A binder for this site on the RNase III domain of Dicer-like protein 1 from Neosartorya fischeri faced a mixed chemical problem. The largely helical surface combined aliphatic and aromatic side chains, which favor burial, with charged ones, which need water or a polar partner. All structures and binding outcomes described here were predicted from computer models of the complex, and none was measured.

The target sequence was: ARHVEEELGYHFTYPRLLASAITHPSLPSTWGYRVPCYQRLEFLGDSLLDMVCVEDLFRRFPDRDPQWLTEHKMAMVSNKFLGALSVKLGFHRRIMAFSNPLQAQITHYVEEIESAQAESRGAVDYWVVAKDPPKCLPDMVEAYLGAIFVDSK

The starting design, a three-helix minibinder of 66 residues, was: GLTPAQRLRRRLSFVLGLFLALRMKMMPPDEAERLAREMIEEAADEPALQEGYEQALRNFRRYRAR

Predicted structure:
Amino acid sequence: ARHVEEELGYHFTYPRLLASAITHPSLPSTWGYRVPCYQRLEFLGDSLLDMVCVEDLFRRFPDRDPQWLTEHKMAMVSNKFLGALSVKLGFHRRIMAFSNPLQAQITHYVEEIESAQAESRGAVDYWVVAKDPPKCLPDMVEAYLGAIFVDSK
Amino acid sequence: GLTPAQRLRRRLSFVLGLFLALRMKMMPPDEAERLAREMIEEAADEPALQEGYEQALRNFRRYRAR
Repeated sequence: ARHVEEELGYHFTYPRLLASAITHPSLPSTWGYRVPCYQRLEFLGDSLLDMVCVEDLFRRFPDRDPQWLTEHKMAMVSNKFLGALSVKLGFHRRIMAFSNPLQAQITHYVEEIESAQAESRGAVDYWVVAKDPPKCLPDMVEAYLGAIFVDSK
Repeated sequence: GLTPAQRLRRRLSFVLGLFLALRMKMMPPDEAERLAREMIEEAADEPALQEGYEQALRNFRRYRAR
């Protein structure tokens, strides 16, 4: 299903890029017609995100020193934030993976982050009090952005 | 038309705008609306960045309307 495209408002010209962005490295290579896992797109997306966030902060806050810029960039792209965003976007339900331990980790994190959001009553930064997410969740957000960059030309 | 540098700039601005739209989904609605207005004003003279922010606003409005 292409529900992710509808939720996020971006329609992929090359659907295999979206499929790749949600494909976990645990998926066996022997399953035919498989797209590559998300790791290359994640690598690209990580660099893109740093670049655009640093440039945005630099432009918007010309009087802030480098320590301030570093701290705020780290908050913008933290794994805790990206993990919570991943759950908000539904990537935990869409990930293509083949690992029961991973599924258990994801389920546990989703319960925790949804509880933290509910207890915060929608207050800012509710993800700060939750434990670190399974790495695949922030990785897919980065891979998604990398995929969009490749697709949008 | 665009030069390679101009095209790269447009693609990067689009990624930024989309990411900021995704961040607005994680904010209280009043704060997201204020940020969106500020960003649109800042992008008035930079079409590629404005295009990204307009996508962000479309996504935010869909979320807020429900």

Each variant was made from the baseline, meaning the best design so far, and compared with it.

The mutation K25N, in the binder's first helix, left predicted binding essentially unchanged. Lysine had rested against target L89, whereas the shorter asparagine only grazed target K88 and L89, suggesting that this packing contributed little. The starting design remained the baseline.

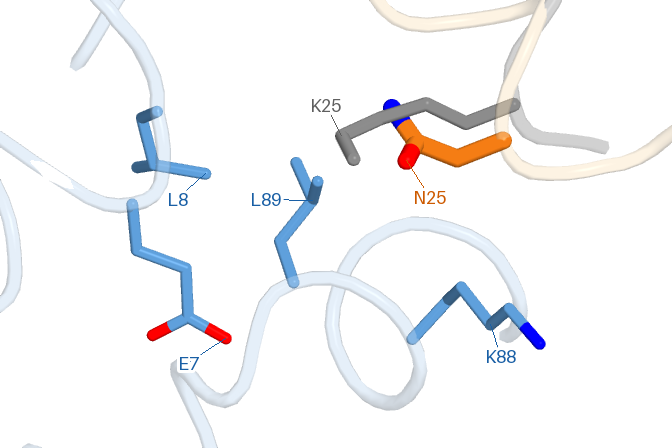
K25N is shown near target K88 and L89, with the old side chain in gray, the new one in orange and target residues in blue. Dashes in these pictures mark polar contacts in a single prediction; the text follows the consensus of the predictions, so the two can differ.

Combining R11L in the first helix with L49E in the third made predicted binding far weaker. Binder R11 had hydrogen-bonded to the backbone of target F149 and lain against target F149 and K153. Leucine touched target F149 and S152 but could not form that bond. The glutamate gained a salt bridge to target R59, yet the pair was rejected, with neither mutation's effect isolated.

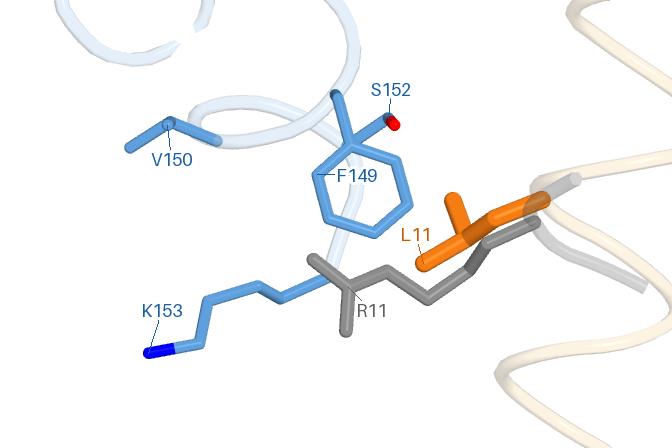
R11L is shown with target F149, V150, S152 and K153.

The variant carrying F19S and Y53N was far inferior by the score. Binder F19, in the first helix, had sat among target L49, C53, M76, F81, L82 and L145, while binder Y53, in the third, had no lasting contact. The variant could not be placed reliably on the target. Loss of the buried ring was a plausible cause, although Y53N might also have disturbed the binder's fold.

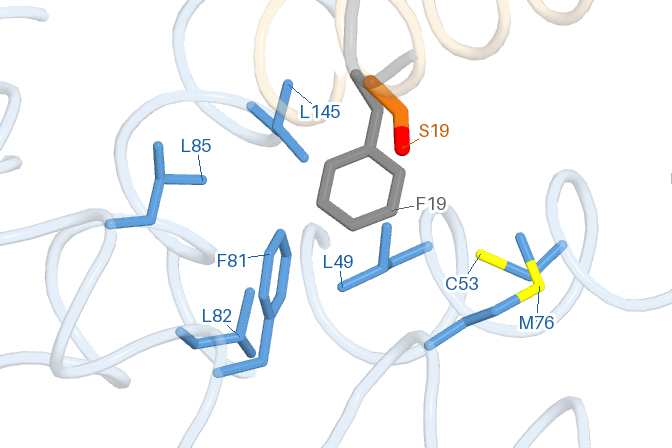
F19S is shown among target L49, C53, M76, F81, L82 and L145.

With L49Q in the binder's third helix, the modelled interface neither improved nor deteriorated. The leucine had lacked a steady target partner, and glutamine merely brushed target R59, consistent with a peripheral position. The mutation was not kept.

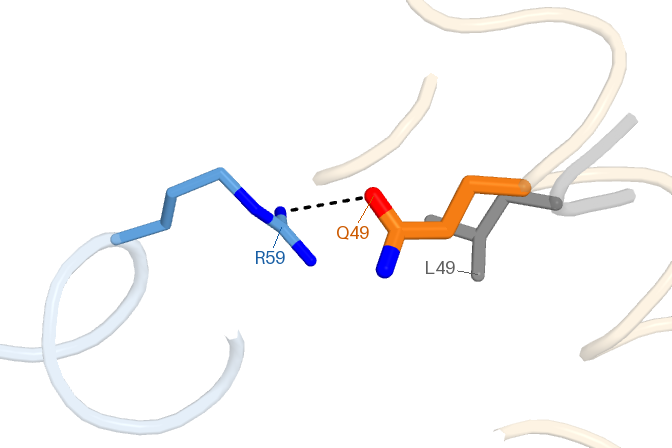
L49Q is shown beside target R59.

R11L alone was predicted to destabilize the complex greatly. Leucine still touched target F149, but the backbone hydrogen bond and the contact with target K153 disappeared. The binder shifted, separating its V15 from target F149 and its F19 from target L82 and L145. This mutation therefore sufficed for a large loss without L49E, perhaps because arginine held the helix in register.

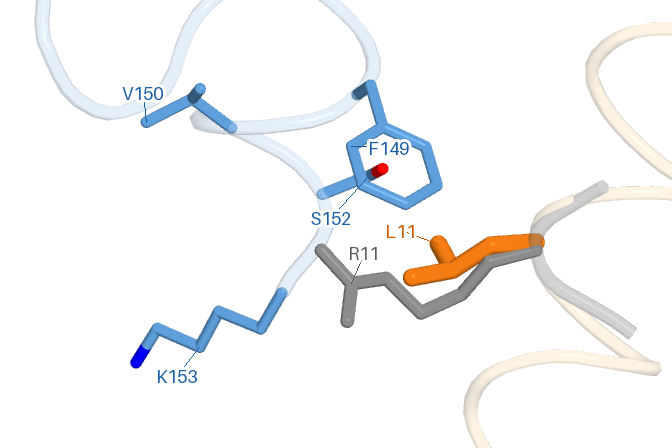
The single mutation R11L is shown near target F149, S152 and K153.

The first-helix pair R9K and R10K scored about level with the baseline and was set aside. Lysine preserved the salt bridge from binder position 9 to target E55, and neither residue at binder position 10 engaged the target steadily.

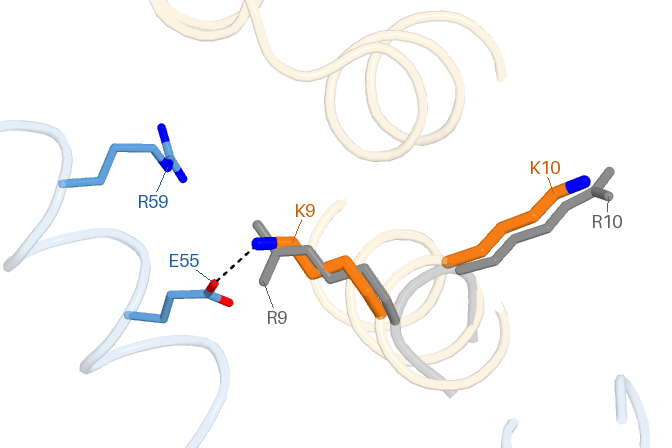
R9K and R10K are shown with target E55 and R59.

R9H also made no appreciable difference to predicted binding, and the baseline stood. Histidine gave up the salt bridge to target E55 without finding another partner. The bridge thus appeared dispensable, as surface ion pairs often are when water solvates the separate charges well.

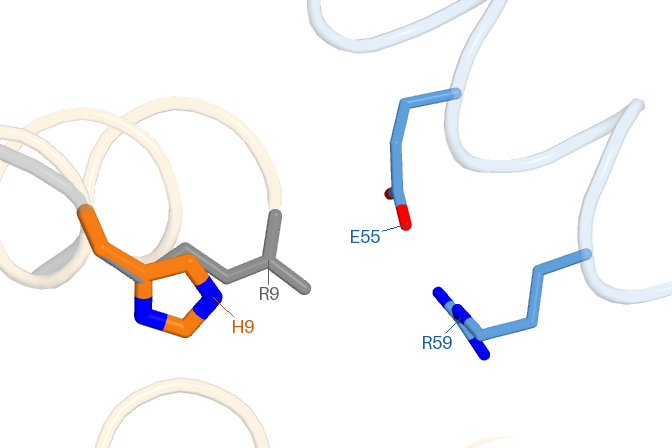
R9H is shown near target E55 and R59.

The modelled interface deteriorated with R11I. Like leucine, isoleucine kept contact with target F149 but lost the hydrogen bond to its backbone, and binder V15 again parted from that residue. Both aliphatic replacements suggested that nonpolar contact could not substitute for the reach and hydrogen bonding of arginine.

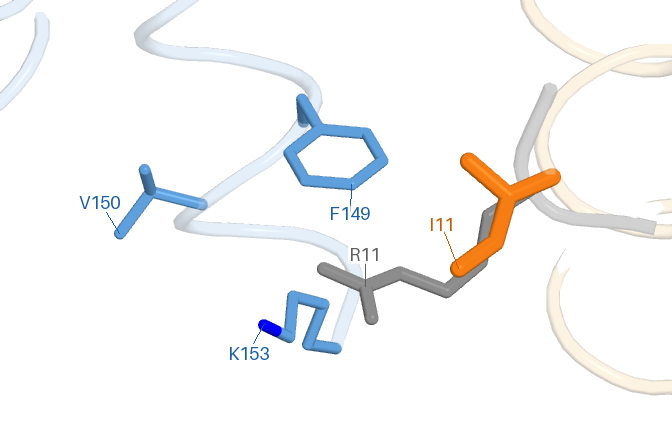
R11I is shown with target F149, V150 and K153.

Predicted binding was weaker when R7W, in the first helix, was paired with P28Y, in the following loop. Tryptophan only skimmed target K153, as arginine had. Tyrosine exchanged the proline's packing against target V124 for a hydrogen bond to the backbone of target G122. Losing proline may have loosened the loop, but the two mutations were not separated, and both were discarded.

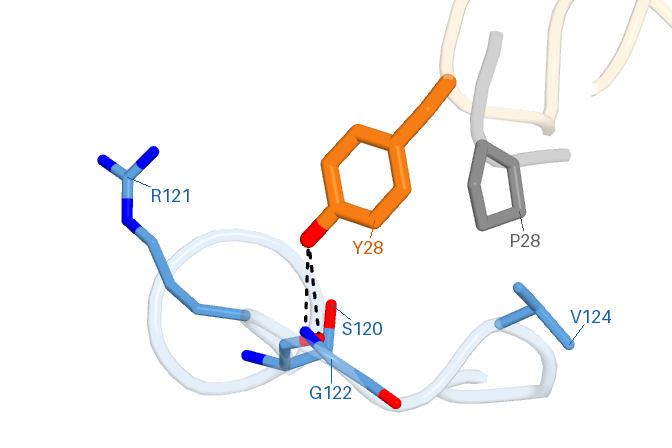
P28Y is shown beside target S120, R121, G122 and V124.

L22F, in the first helix, was predicted to stabilize the complex. Phenylalanine retained the leucine's contacts with target L85 and L89 and also reached target Y144, so the larger aromatic side chain probably filled this hydrophobic patch more completely. Nearby, binder R23 gained a salt bridge to target D56 while approaching the like charge of target R60, and some packing elsewhere was lost. This variant became the baseline.

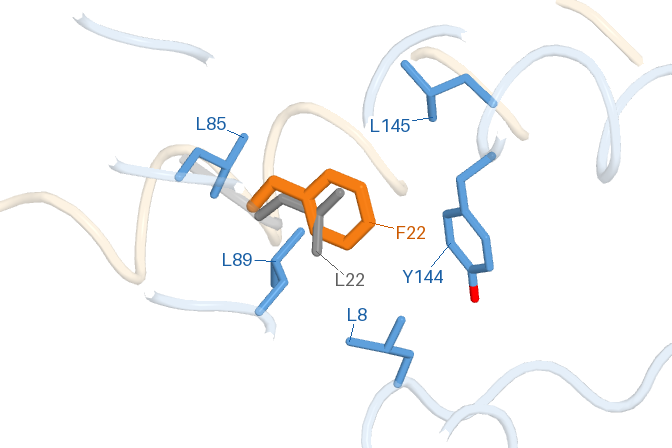
L22F is shown among target L8, L85, L89, Y144 and L145.

Together, F14I and L18T in the same helix gave stronger predicted binding. Isoleucine kept the phenylalanine's contacts with target Y10 and I148, while threonine kept the leucine's contact with target L145 and added I148. Binder R11 also met target S152, and binder V15 met target L145. Smaller side chains may have let the helix settle closer, although neither mutation could be credited alone. Both were carried forward.

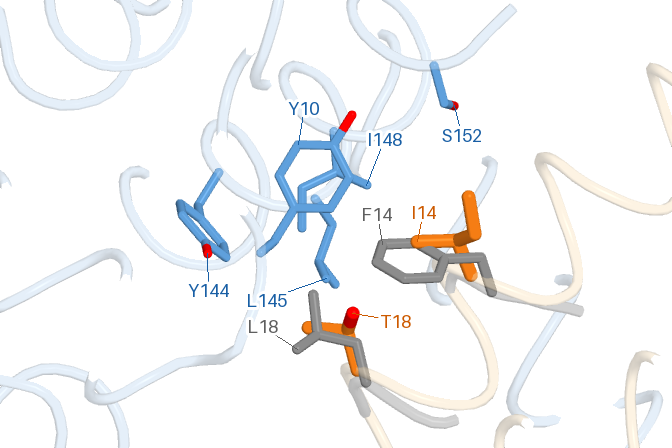
F14I and L18T are shown with target Y10, L145 and I148.

F22V was inferior to this new baseline by the score. The ring had by then been touching target L8, L85, L89 and Y144. Valine fell short of Y144, and binder T18 lost contact with target L145, as might be expected if the patch were underfilled.

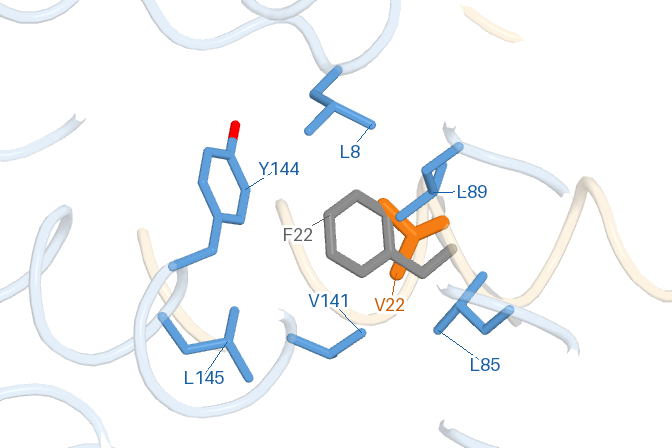
F22V is shown among target L8, L85, L89 and Y144.

Predicted binding held steady with R7K, which was not retained. The arginine had made only glancing contact with target K153, and lysine made none that persisted, so there was apparently little to lose.

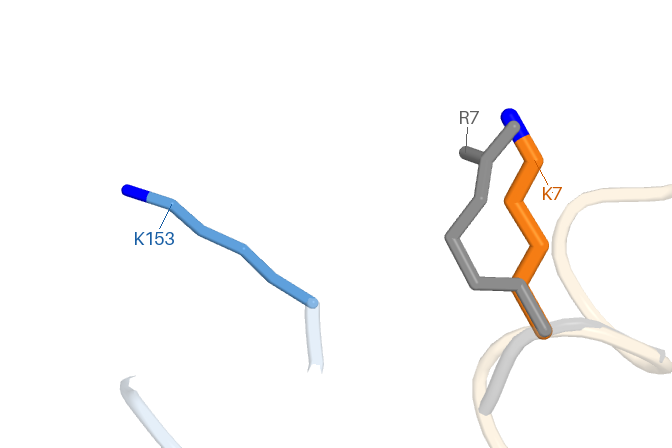
R7K is shown near target K153.

A43I, in the second helix, was neutral by the score. Alanine had scarcely reached target R59, and isoleucine found no stable partner. Elsewhere, binder L12, L16 and F19 regained packing while binder R23 lost its salt bridge to target D56. These changes may have offset one another, and the baseline stayed in place.

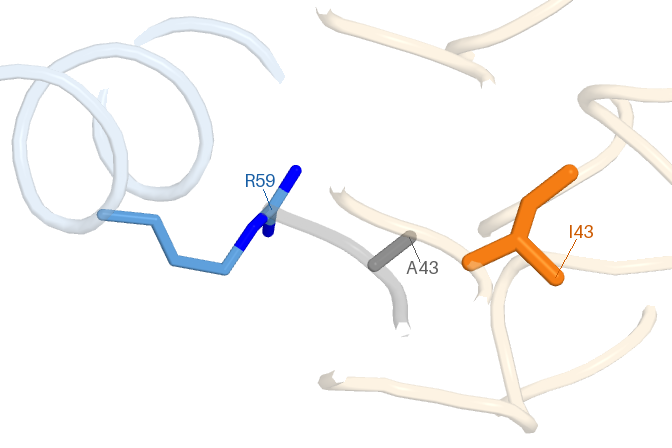
A43I is shown beside target R59.

The first-helix mutations Q6E and F22L were together predicted to destabilize the complex. Binder position 6 had no steady target contact before or after, and leucine touched the same target residues as phenylalanine, including Y144. The contacts alone did not explain the loss.

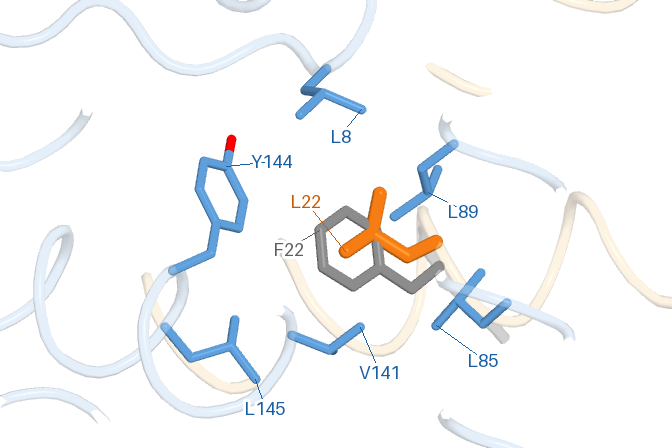
F22L is shown among target L8, L85, L89 and Y144.

F22L by itself also gave weaker predicted binding, so Q6E was not needed for a decline. Leucine here lost target L8 but still reached target L85, L89 and Y144. Merely touching Y144 was evidently insufficient, and the advantage of phenylalanine more likely lay in its volume and broad, flat surface. The baseline kept F22.

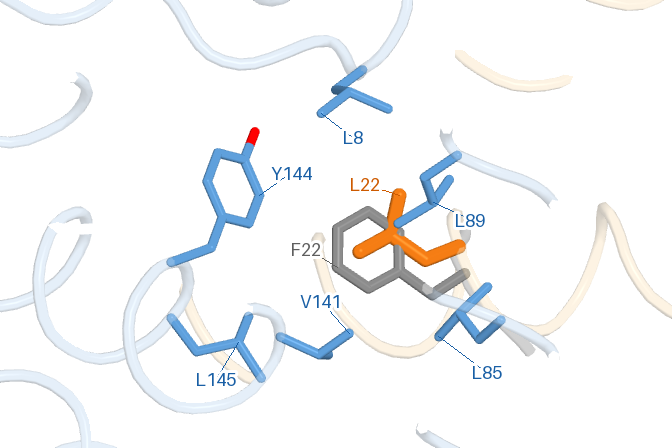
The single mutation F22L is shown with target L8, L85, L89 and Y144.

With A21Y, in the first helix, the modelled interface improved. Alanine had made no steady target contact, whereas tyrosine lay against target L8 and hydrogen-bonded to the backbone of target E7. Its ring and hydroxyl seemed to suit a spot where a nonpolar side chain adjoined accessible backbone. In the third helix, binder L49 gained contact with target R59, and binder Y63 formed a hydrogen bond to target K88. The mutation was kept.

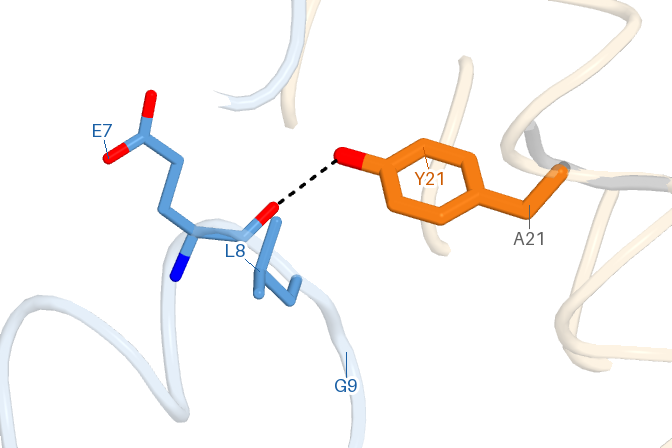
A21Y is shown beside target E7, L8 and G9.

The best design overall thus carried F14I, L18T, A21Y and L22F. It was far superior to the start by the score, and its interface was modelled with confidence.

Its sequence was: GLTPAQRLRRRLSIVLGTFLYFRMKMMPPDEAERLAREMIEEAADEPALQEGYEQALRNFRRYRAR

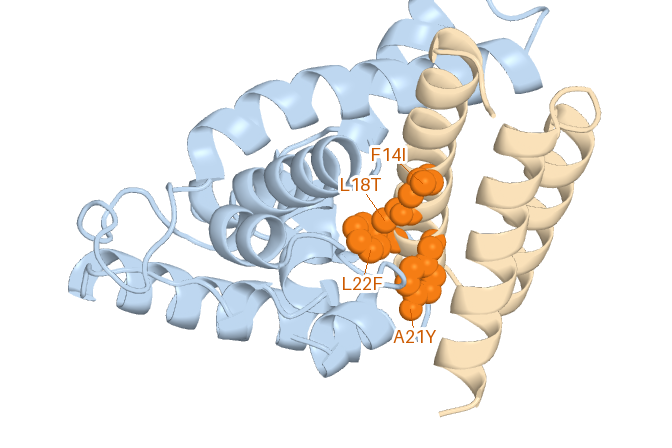
The whole final complex is shown with the target in pale blue, the binder in pale orange and the side chains that differ from the start as orange spheres.

The predictions favored a binder whose first helix covered the target's hydrophobic surface and made hydrogen bonds to the backbone bordering it. That meant arginine at binder position 11 for the backbone of target F149, tyrosine at 21 for target E7 and L8, and phenylalanine at 22 for the patch around target L85, L89 and Y144. The compact binder residues I14 and T18 were favored as a pair near target I148. A large hydrophobic residue at binder position 19 also appeared important, though the evidence came from a double mutation. The substitutions tried at binder positions 9, 10, 25 and 43 mattered little, as did R7K and L49Q. The changes to avoid, by these predictions, were aliphatic replacements for binder R11, smaller aliphatic residues in place of binder F22, and the combinations of F19S with Y53N and of R7W with P28Y.